# Reading a Minibinder Interface on CdaR, Mutation by Mutation

The target is the carbohydrate diacid transcriptional activator CdaR from *Haploplasma axanthum*, possibly one domain of it.

Target sequence: MQFIYFEMKTKINEYSNIIIEIFSQAIDIDNYLINDYNMIIFFNYSTGGIKELVESLASDIYSKFLVYESINYKNKEELEQALKIFLKVKDKLAYNKVYLDNKIFLSEISEVTEDVKKLVLSEYYKDKEMYKTIKIFLENNQNASNASKELFLHRNTLNQRLDKFQVITGFNVKNFIDGYLIYQIVK

Starting minibinder sequence: MTREEAIENMLSFLFLYVEEYDPNFYNTPKGDIKFDITENDDGTVTATLKVGDKTYKARQRFRD

The predicted pose of the binder on its target:
């Protein structure tokens, strides 16, 4: 389950039909909320191409706006908790920005609080074994052979942990920038 | 899902948003609050919540 959050500096009600029409091209909308200055779309399935849809929307709207796409959550309770956290921290984001992944969100947010860490890391928030795995990997200069020896893991086990972390969070810690961002949390 | 489950799910998200976005909601006089739920012919339900000058709308599909 995912959500997409839209916010505008002007009243959104004039644009809500355009937003729904554009996003219905790629997502099967389950439900949505419309408020004076924002809209939240909930869905389970996307064919992809959300970035192109947001770019198309930007060409049709003269007002400044903010877009955030959540990661995928396994159930309603996790999505609700994530939405609640997002609504608390969204004011730390800049307008005229598109946050279609948590890499951009984490790099641009003005303050990385515990709520921000919980939103970004999802099920891995305060996971001591995953924090240790990533920390040791990064401190070994992203060398899987050296890190696996220090962790007393098979290299395949280390790689499977990092791959699962990427699938859940969207962060590939084998990439320098992704690794730098996550290191600030797990160090 | 059933119509009743759809209404419950829709209102769960609506009031989660209202509680986080509008901290004065619970201090609003009841005479300034209007709340409506409508079942539409297309297999959806809609809610409209007016709180003073603010309007919150929700829509939930329950039948494909």

The structures and binding outcomes described here are all computed, and none of them has been measured in an experiment.

## Helix 1 and strand 3

What happens when the starting design, our first reference, takes three mutations along helix 1: Asn9 to Leu, Phe13 to Trp and Glu20 to Asp?

Result: This mutant is much less likely to bind, by the model, so the reference stays. In the reference, binder Asn9 hydrogen-bonds to target Lys76, Phe13 packs against Leu33, Phe42, Lys76, Leu79 and Glu80, and Glu20 lies against Leu87 and Lys88. The model finds no reliable placement for the mutant, so its new contacts cannot be read. Leucine cannot make asparagine's side-chain hydrogen bond, which may contribute, but the three mutations are not separated.

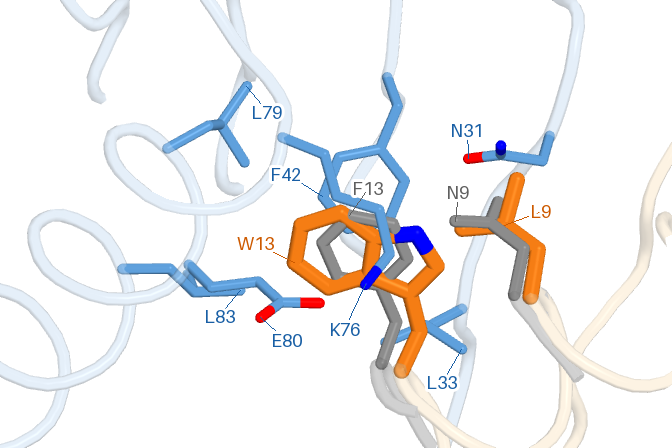
Close-up of Phe13 to Trp and Asn9 to Leu, with the old side chains gray, the new ones orange and target residues including Leu33, Phe42, Lys76 and Glu80 blue. Throughout, dashed lines are the polar contacts of just the one model drawn; a bond that most other predictions lack is treated as absent in the text.

Binder Arg61, on strand 3, sits near two target aspartates. What does reversing its charge do, with Arg61 to Glu?

Result: The modelled interface deteriorates, and the reference is kept. Arg61 forms a salt bridge with target Asp28, its side chain hydrogen-bonds to the backbone of Ile29, and its own backbone pairs with that of Asp30. With glutamate, the predicted complex is too uncertain to interpret. A likely reason is charge: glutamate is negative, and so are Asp28 and Asp30.

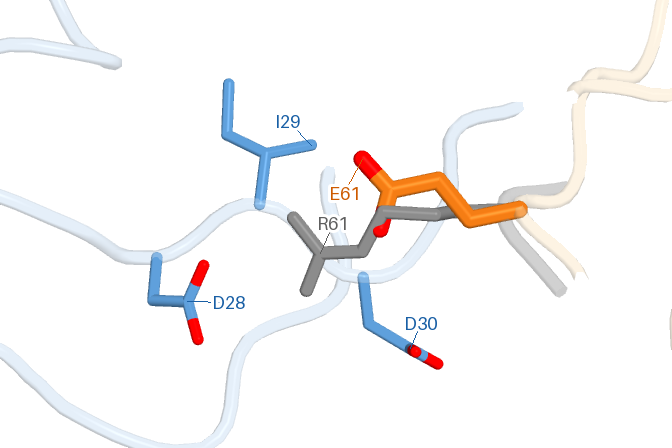
Close-up of Arg61 to Glu, with target residues Asp28, Ile29 and Asp30.

Can the helix and strand absorb changes together? This mutant combines Leu16 to Glu and Glu20 to Tyr on helix 1 with Arg59 to Leu on strand 3.

Result: It is predicted to bind more weakly, and the reference does not change. Before mutation, Leu16 packs against target Glu80, Leu83 and Lys84, Glu20 touches Leu87 and Lys88, and Arg59 packs on Tyr32 while its backbone bonds to that residue's backbone. Afterwards, the model offers no trustworthy arrangement. Placing a charged glutamate against Leu83 and near Glu80 looks unfavorable, though the other two mutations may matter as well.

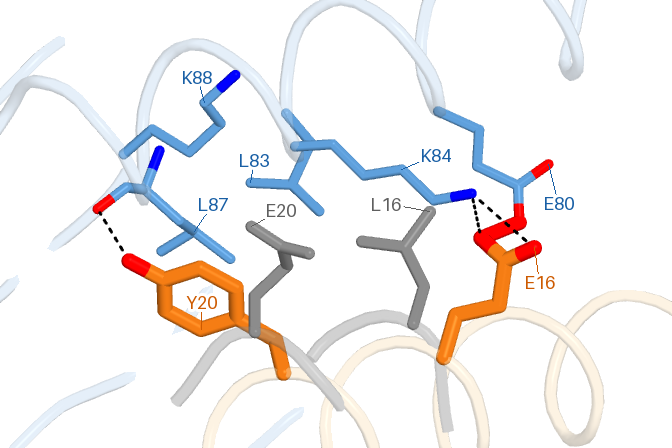
Close-up of Leu16 to Glu and Glu20 to Tyr, with target residues Glu80, Leu83, Lys84, Leu87 and Lys88.

## Along strand 3

If position 61 keeps its positive charge but changes shape, what follows? The mutation is Arg61 to Lys.

Result: Computed binding stays about level, and the reference remains in place. Lysine preserves the salt bridge with target Asp28 and the backbone pairing with Asp30, but loses arginine's side-chain hydrogen bond to the backbone of Ile29. Retaining the positive charge probably accounts for the tolerance, in line with the different outcome for glutamate here.

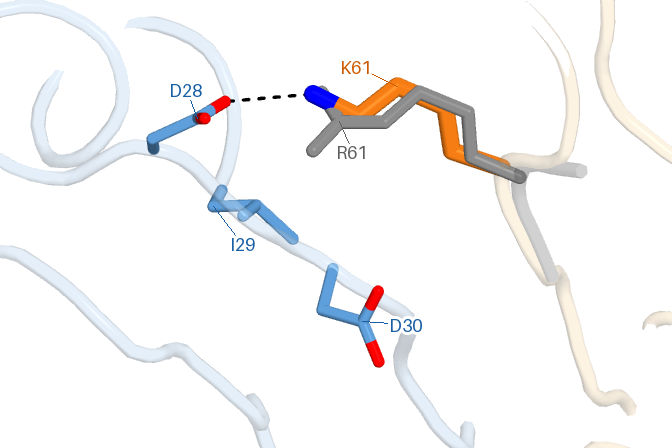
Close-up of Arg61 to Lys, with target residues Asp28, Ile29 and Asp30.

How much does the side chain of binder Lys57 matter? Here the mutation is Lys57 to Gln, further back on strand 3.

Result: The prediction barely moves, so the reference carries on unchanged. Both lysine and glutamine show the same contact: a hydrogen bond between the binder's backbone and that of target Ile34. Because this bond belongs to the backbone, the side chain can plausibly change without disturbing it.

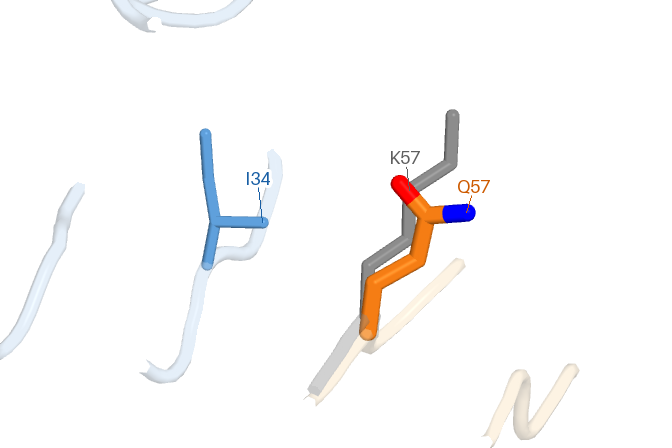
Close-up of Lys57 to Gln, with target residue Ile34.

Next door is a small residue, Ala58. What does a larger nonpolar side chain do there, with Ala58 to Val?

Result: The mutant is less likely to bind, by the model, and is set aside. Alanine only grazes target Tyr32 and Leu33, whereas valine packs on Leu33. At the same time, binder Phe13, across on the helix, loses its own contact with Leu33. Valine's extra bulk may be hard to accommodate, but the listed contacts do not settle the matter.

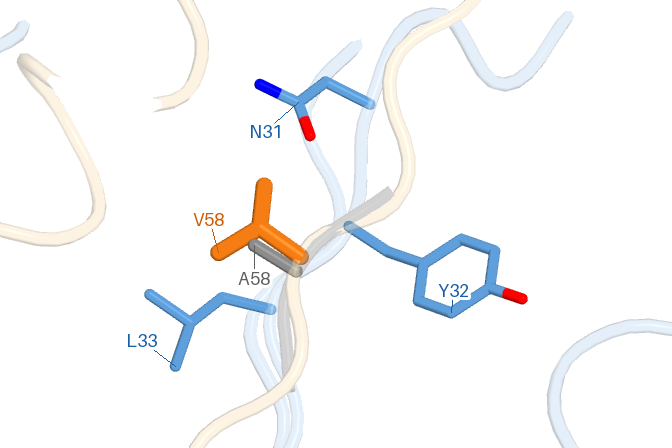
Close-up of Ala58 to Val, with target residues Asn31, Tyr32 and Leu33.

## The helix face and neighboring strand positions

Would an aromatic ring serve at helix position 16? The only mutation is Leu16 to Tyr.

Result: This change is predicted to impair binding, leaving the reference as it was. Leu16 packs against target Leu83 and alongside Glu80 and Lys84. For tyrosine, the model gives no dependable pose from which to read replacement contacts. Tyrosine is larger and more polar than leucine, so it may suit this spot less well.

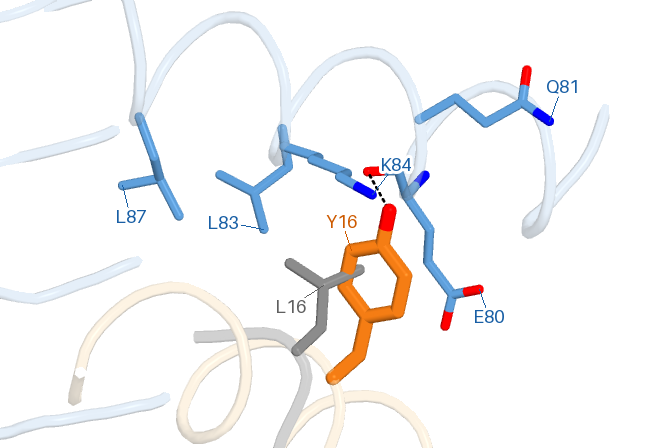
Close-up of Leu16 to Tyr, with target residues Glu80, Gln81, Leu83, Lys84 and Leu87.

What if Glu20 to Gln on the helix is joined by Thr55 to Tyr and Arg59 to Ile on strand 3?

Result: Binding is expected to be much the same, and the reference is retained. Gln20 still packs on target Leu87 but gives up Lys88. Tyr55 makes no more than the loose approach to Ile34, Asn35 and Asp36 that threonine had. Ile59 keeps both its packing on Tyr32 and the backbone bond there. Elsewhere, binder Tyr17 gains packing on Ile34 and side-chain hydrogen bonds to the backbones of Asn35 and Asn38. These gains do not translate into a better prediction, and the contacts do not say why.

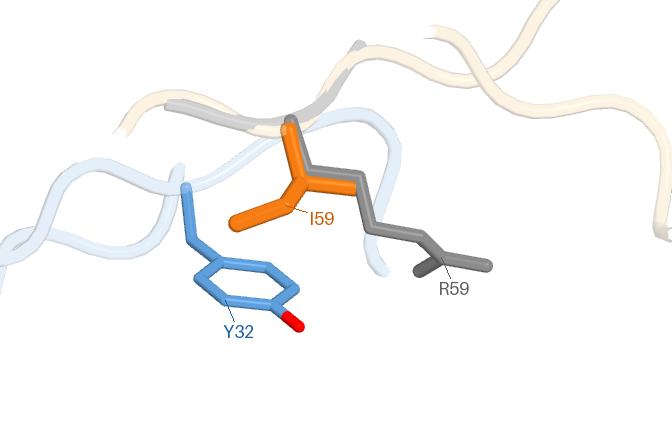
Close-up of Arg59 to Ile, with target residue Tyr32.

How does the reference respond to Leu16 to Glu on the helix, together with Lys54 to Tyr and Gln60 to Leu on the strand?

Result: Computed binding goes down sharply, and the mutant is dropped. In the reference, Leu16 packs on target Glu80, Leu83 and Lys84, Lys54 merely approaches Asp36, and Gln60 hydrogen-bonds to Asn31. The mutant's pose is too poorly defined to show what replaces them. Glutamate at 16 puts a charge beside Leu83, while leucine at 60 cannot keep a side-chain hydrogen bond; either could contribute, and neither is isolated.

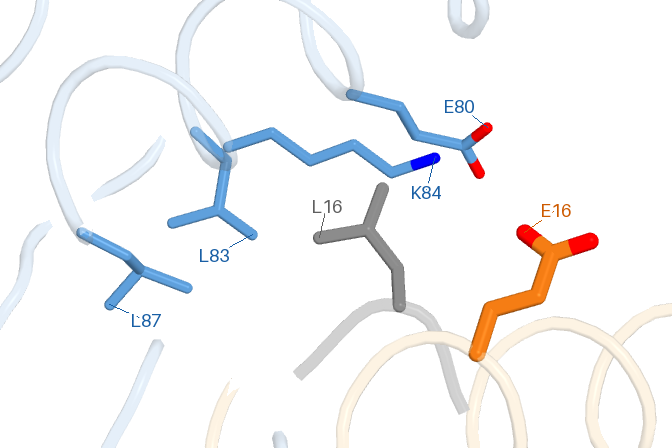
Close-up of Leu16 to Glu, with target residues Glu80, Leu83, Lys84 and Leu87.

## Position 59 and the start of the helix

Arg59 faces an aromatic target residue, Tyr32. What does an aromatic partner do there, with Arg59 to Tyr alone?

Result: The modelled interface improves, and this mutant becomes the reference. Tyr59 packs on both Asn31 and Tyr32, where arginine packs only on Tyr32, and the backbone bond to Tyr32 survives. Binder Phe13 loses its contact with Leu33, evidently without spoiling the prediction. An aromatic ring beside Tyr32 is a plausible source of the gain.

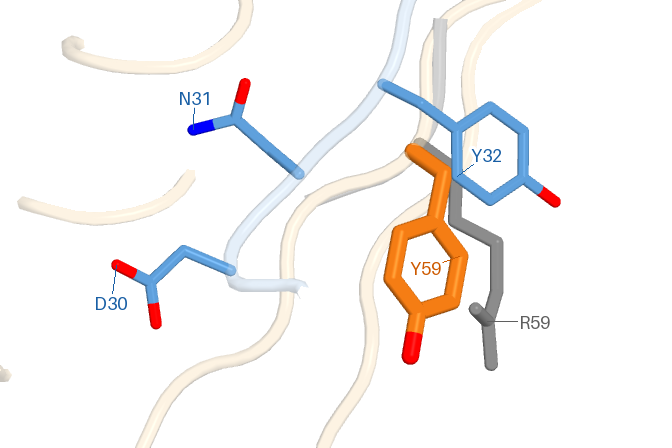
Close-up of Arg59 to Tyr, with target residues Asp30, Asn31 and Tyr32.

Starting from the Tyr59 design, what do Ser12 to Asp and Phe13 to Leu on the helix do alongside Lys57 to Thr on the strand?

Result: The combination is more likely to bind, by the model, and takes over as the reference. Ser12 hydrogen-bonds to target Lys76 and Glu80; Asp12 instead forms a salt bridge with Lys76, although it also sits near the like-charged Glu80. Leu13 packs on Phe42 but gives up Phe13's contacts with Lys76, Leu79 and Glu80. Thr57 retains the backbone bond to Ile34. Tyr59 swaps Asn31 for Ile34, and Arg61 loses its salt bridges with Asp28 and Asp30. The new charge pairing with Lys76 may help, but the gain belongs to the set.

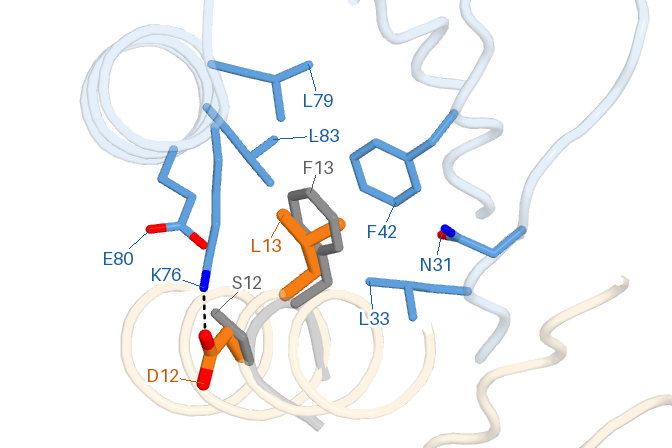
Close-up of Phe13 to Leu and Ser12 to Asp, with target residues including Leu33, Phe42, Lys76, Leu79 and Glu80.

Does a long, positive side chain change anything at strand position 55? The mutation is Thr55 to Lys.

Result: The model sees no real difference, and the reference holds. Threonine and lysine alike come only loosely near target Ile34 and Asn35. With so little contact on either side of the change, a flat outcome is unsurprising.

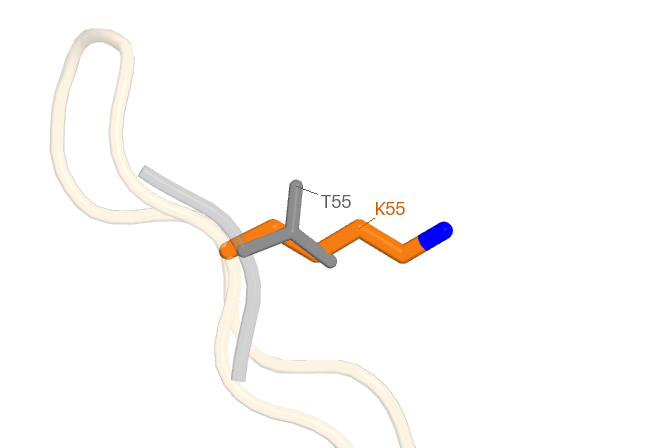
Close-up of Thr55 to Lys, where no target residue is close enough to be drawn.

## The far end of the helix and the loop after strand 3

Further along helix 1, what happens when a polar aromatic residue gives way to a plain nonpolar one, with Tyr21 to Leu?

Result: The mutant is predicted to bind more tightly and becomes the new reference. Tyr21 packs on target Asn38 and Lys90 and hydrogen-bonds to Asn38. Leu21 drops those contacts and packs on Leu87. Nearby, binder Tyr17 releases Leu87, packs on Ile34, and gains side-chain hydrogen bonds to the backbones of Asn35 and Asn38. Pairing one nonpolar side chain with another may explain the benefit.

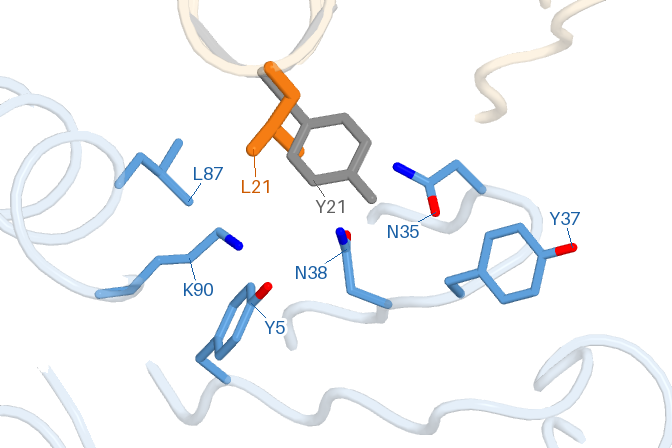
Close-up of Tyr21 to Leu, with target residues Asn35, Asn38, Leu87 and Lys90 among those drawn.

Now three regions change together: Glu20 to Tyr on the helix, Tyr59 to Ser on the strand and Arg63 to His in the loop. What does the model make of them?

Result: It expects much weaker binding, and the reference survives. Tyr20 keeps glutamate's packing on target Lys84 and Leu87. Ser59 holds on to Tyr32 but loses Ile34. His63 has no lasting contact, whereas Arg63 packs on Asp28 and forms a salt bridge with it. Arg61 picks up a salt bridge with Asp28, without rescuing the prediction. The smaller side chain at 59 and the lost salt bridge at 63 may both count, but their shares are unknown.

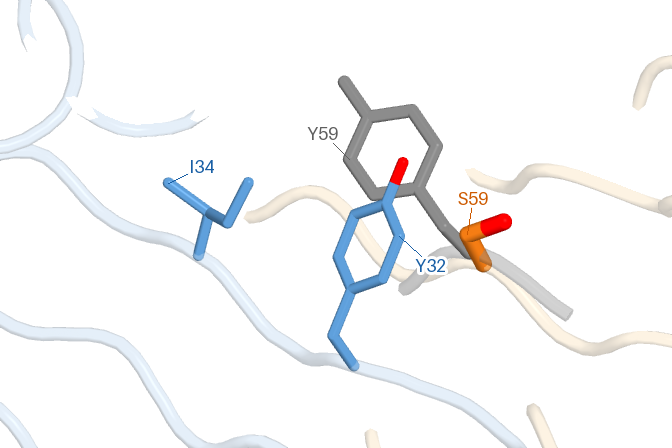
Close-up of Tyr59 to Ser, with target residues Tyr32 and Ile34.

What about Leu14 to Gly and Leu21 to Met on the helix, with Arg63 to Thr in the loop?

Result: Computed binding falls steeply, so the reference is unchanged. Leu14 packs on target Leu33; Gly14 is merely near it. Met21 keeps Leu87 and adds Lys90. Thr63 loses arginine's packing and salt bridge with Asp28, even as Arg61 gains one there. Tyr17 also loses its packing on Ile34 and its hydrogen bonds to the backbones of Asn35 and Asn38. Glycine has no side chain to cover Leu33, a plausible part of the decline, though the mutations remain entangled.

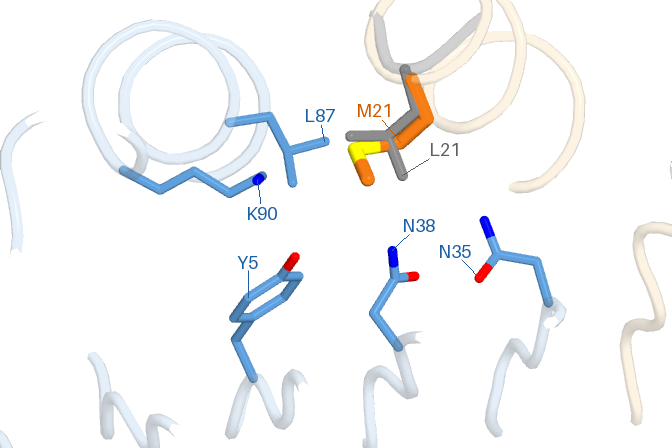
Close-up of Leu21 to Met, with target residues Asn35, Asn38, Leu87 and Lys90 among those drawn.

## The final design

The best design overall is the Tyr21 to Leu mutant, which also carries Ser12 to Asp, Phe13 to Leu, Lys57 to Thr and Arg59 to Tyr. By the model, it is far more likely to bind than the starting design.

Final minibinder sequence: MTREEAIENMLDLLFLYVEELDPNFYNTPKGDIKFDITENDDGTVTATLKVGDKTYTAYQRFRD

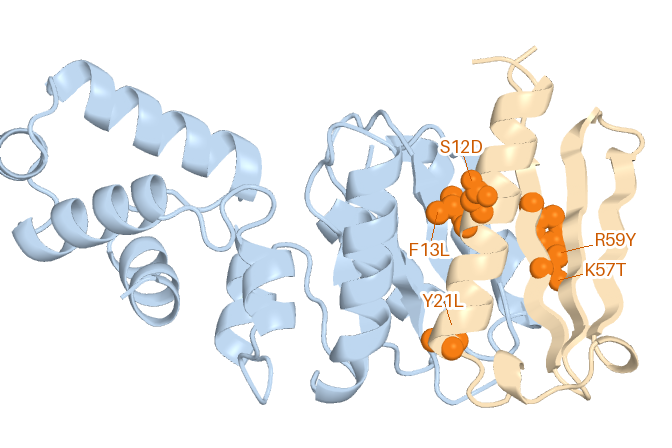
The whole final complex, with the target pale blue, the binder pale orange and the side chains that differ from the start shown as orange spheres.

## What this target wants from a binder

The predictions favor a helix with a nonpolar face. Leucine at 16 suits the area around target Leu83: tyrosine alone does worse there, and glutamate appears only in mutants that decline. Leucine at 21 fits against Leu87, while leucine at 14 covers Leu33, though its value is tested only in company. Tyr17, never mutated, links the helix to Ile34, Asn35 and Asn38. Aspartate at 12 and leucine at 13 belong to a successful combination, so their separate worth is unknown.

On strand 3, the predictions favor tyrosine at 59, beside Tyr32. Position 61 accepts arginine or lysine but not glutamate, which is best avoided near Asp28 and Asp30. Arginine at 63 also pairs with Asp28; both mutants that lose it fall sharply, but always with other changes. Position 57 appears tolerant because its contact runs through the backbone, and position 55 seems to matter little. Valine at 58 is better avoided.

The broad lesson is to match nonpolar side chains to the leucines, an aromatic ring to Tyr32 and positive charge to the aspartates, and to remember that extra contacts alone do not guarantee a better prediction.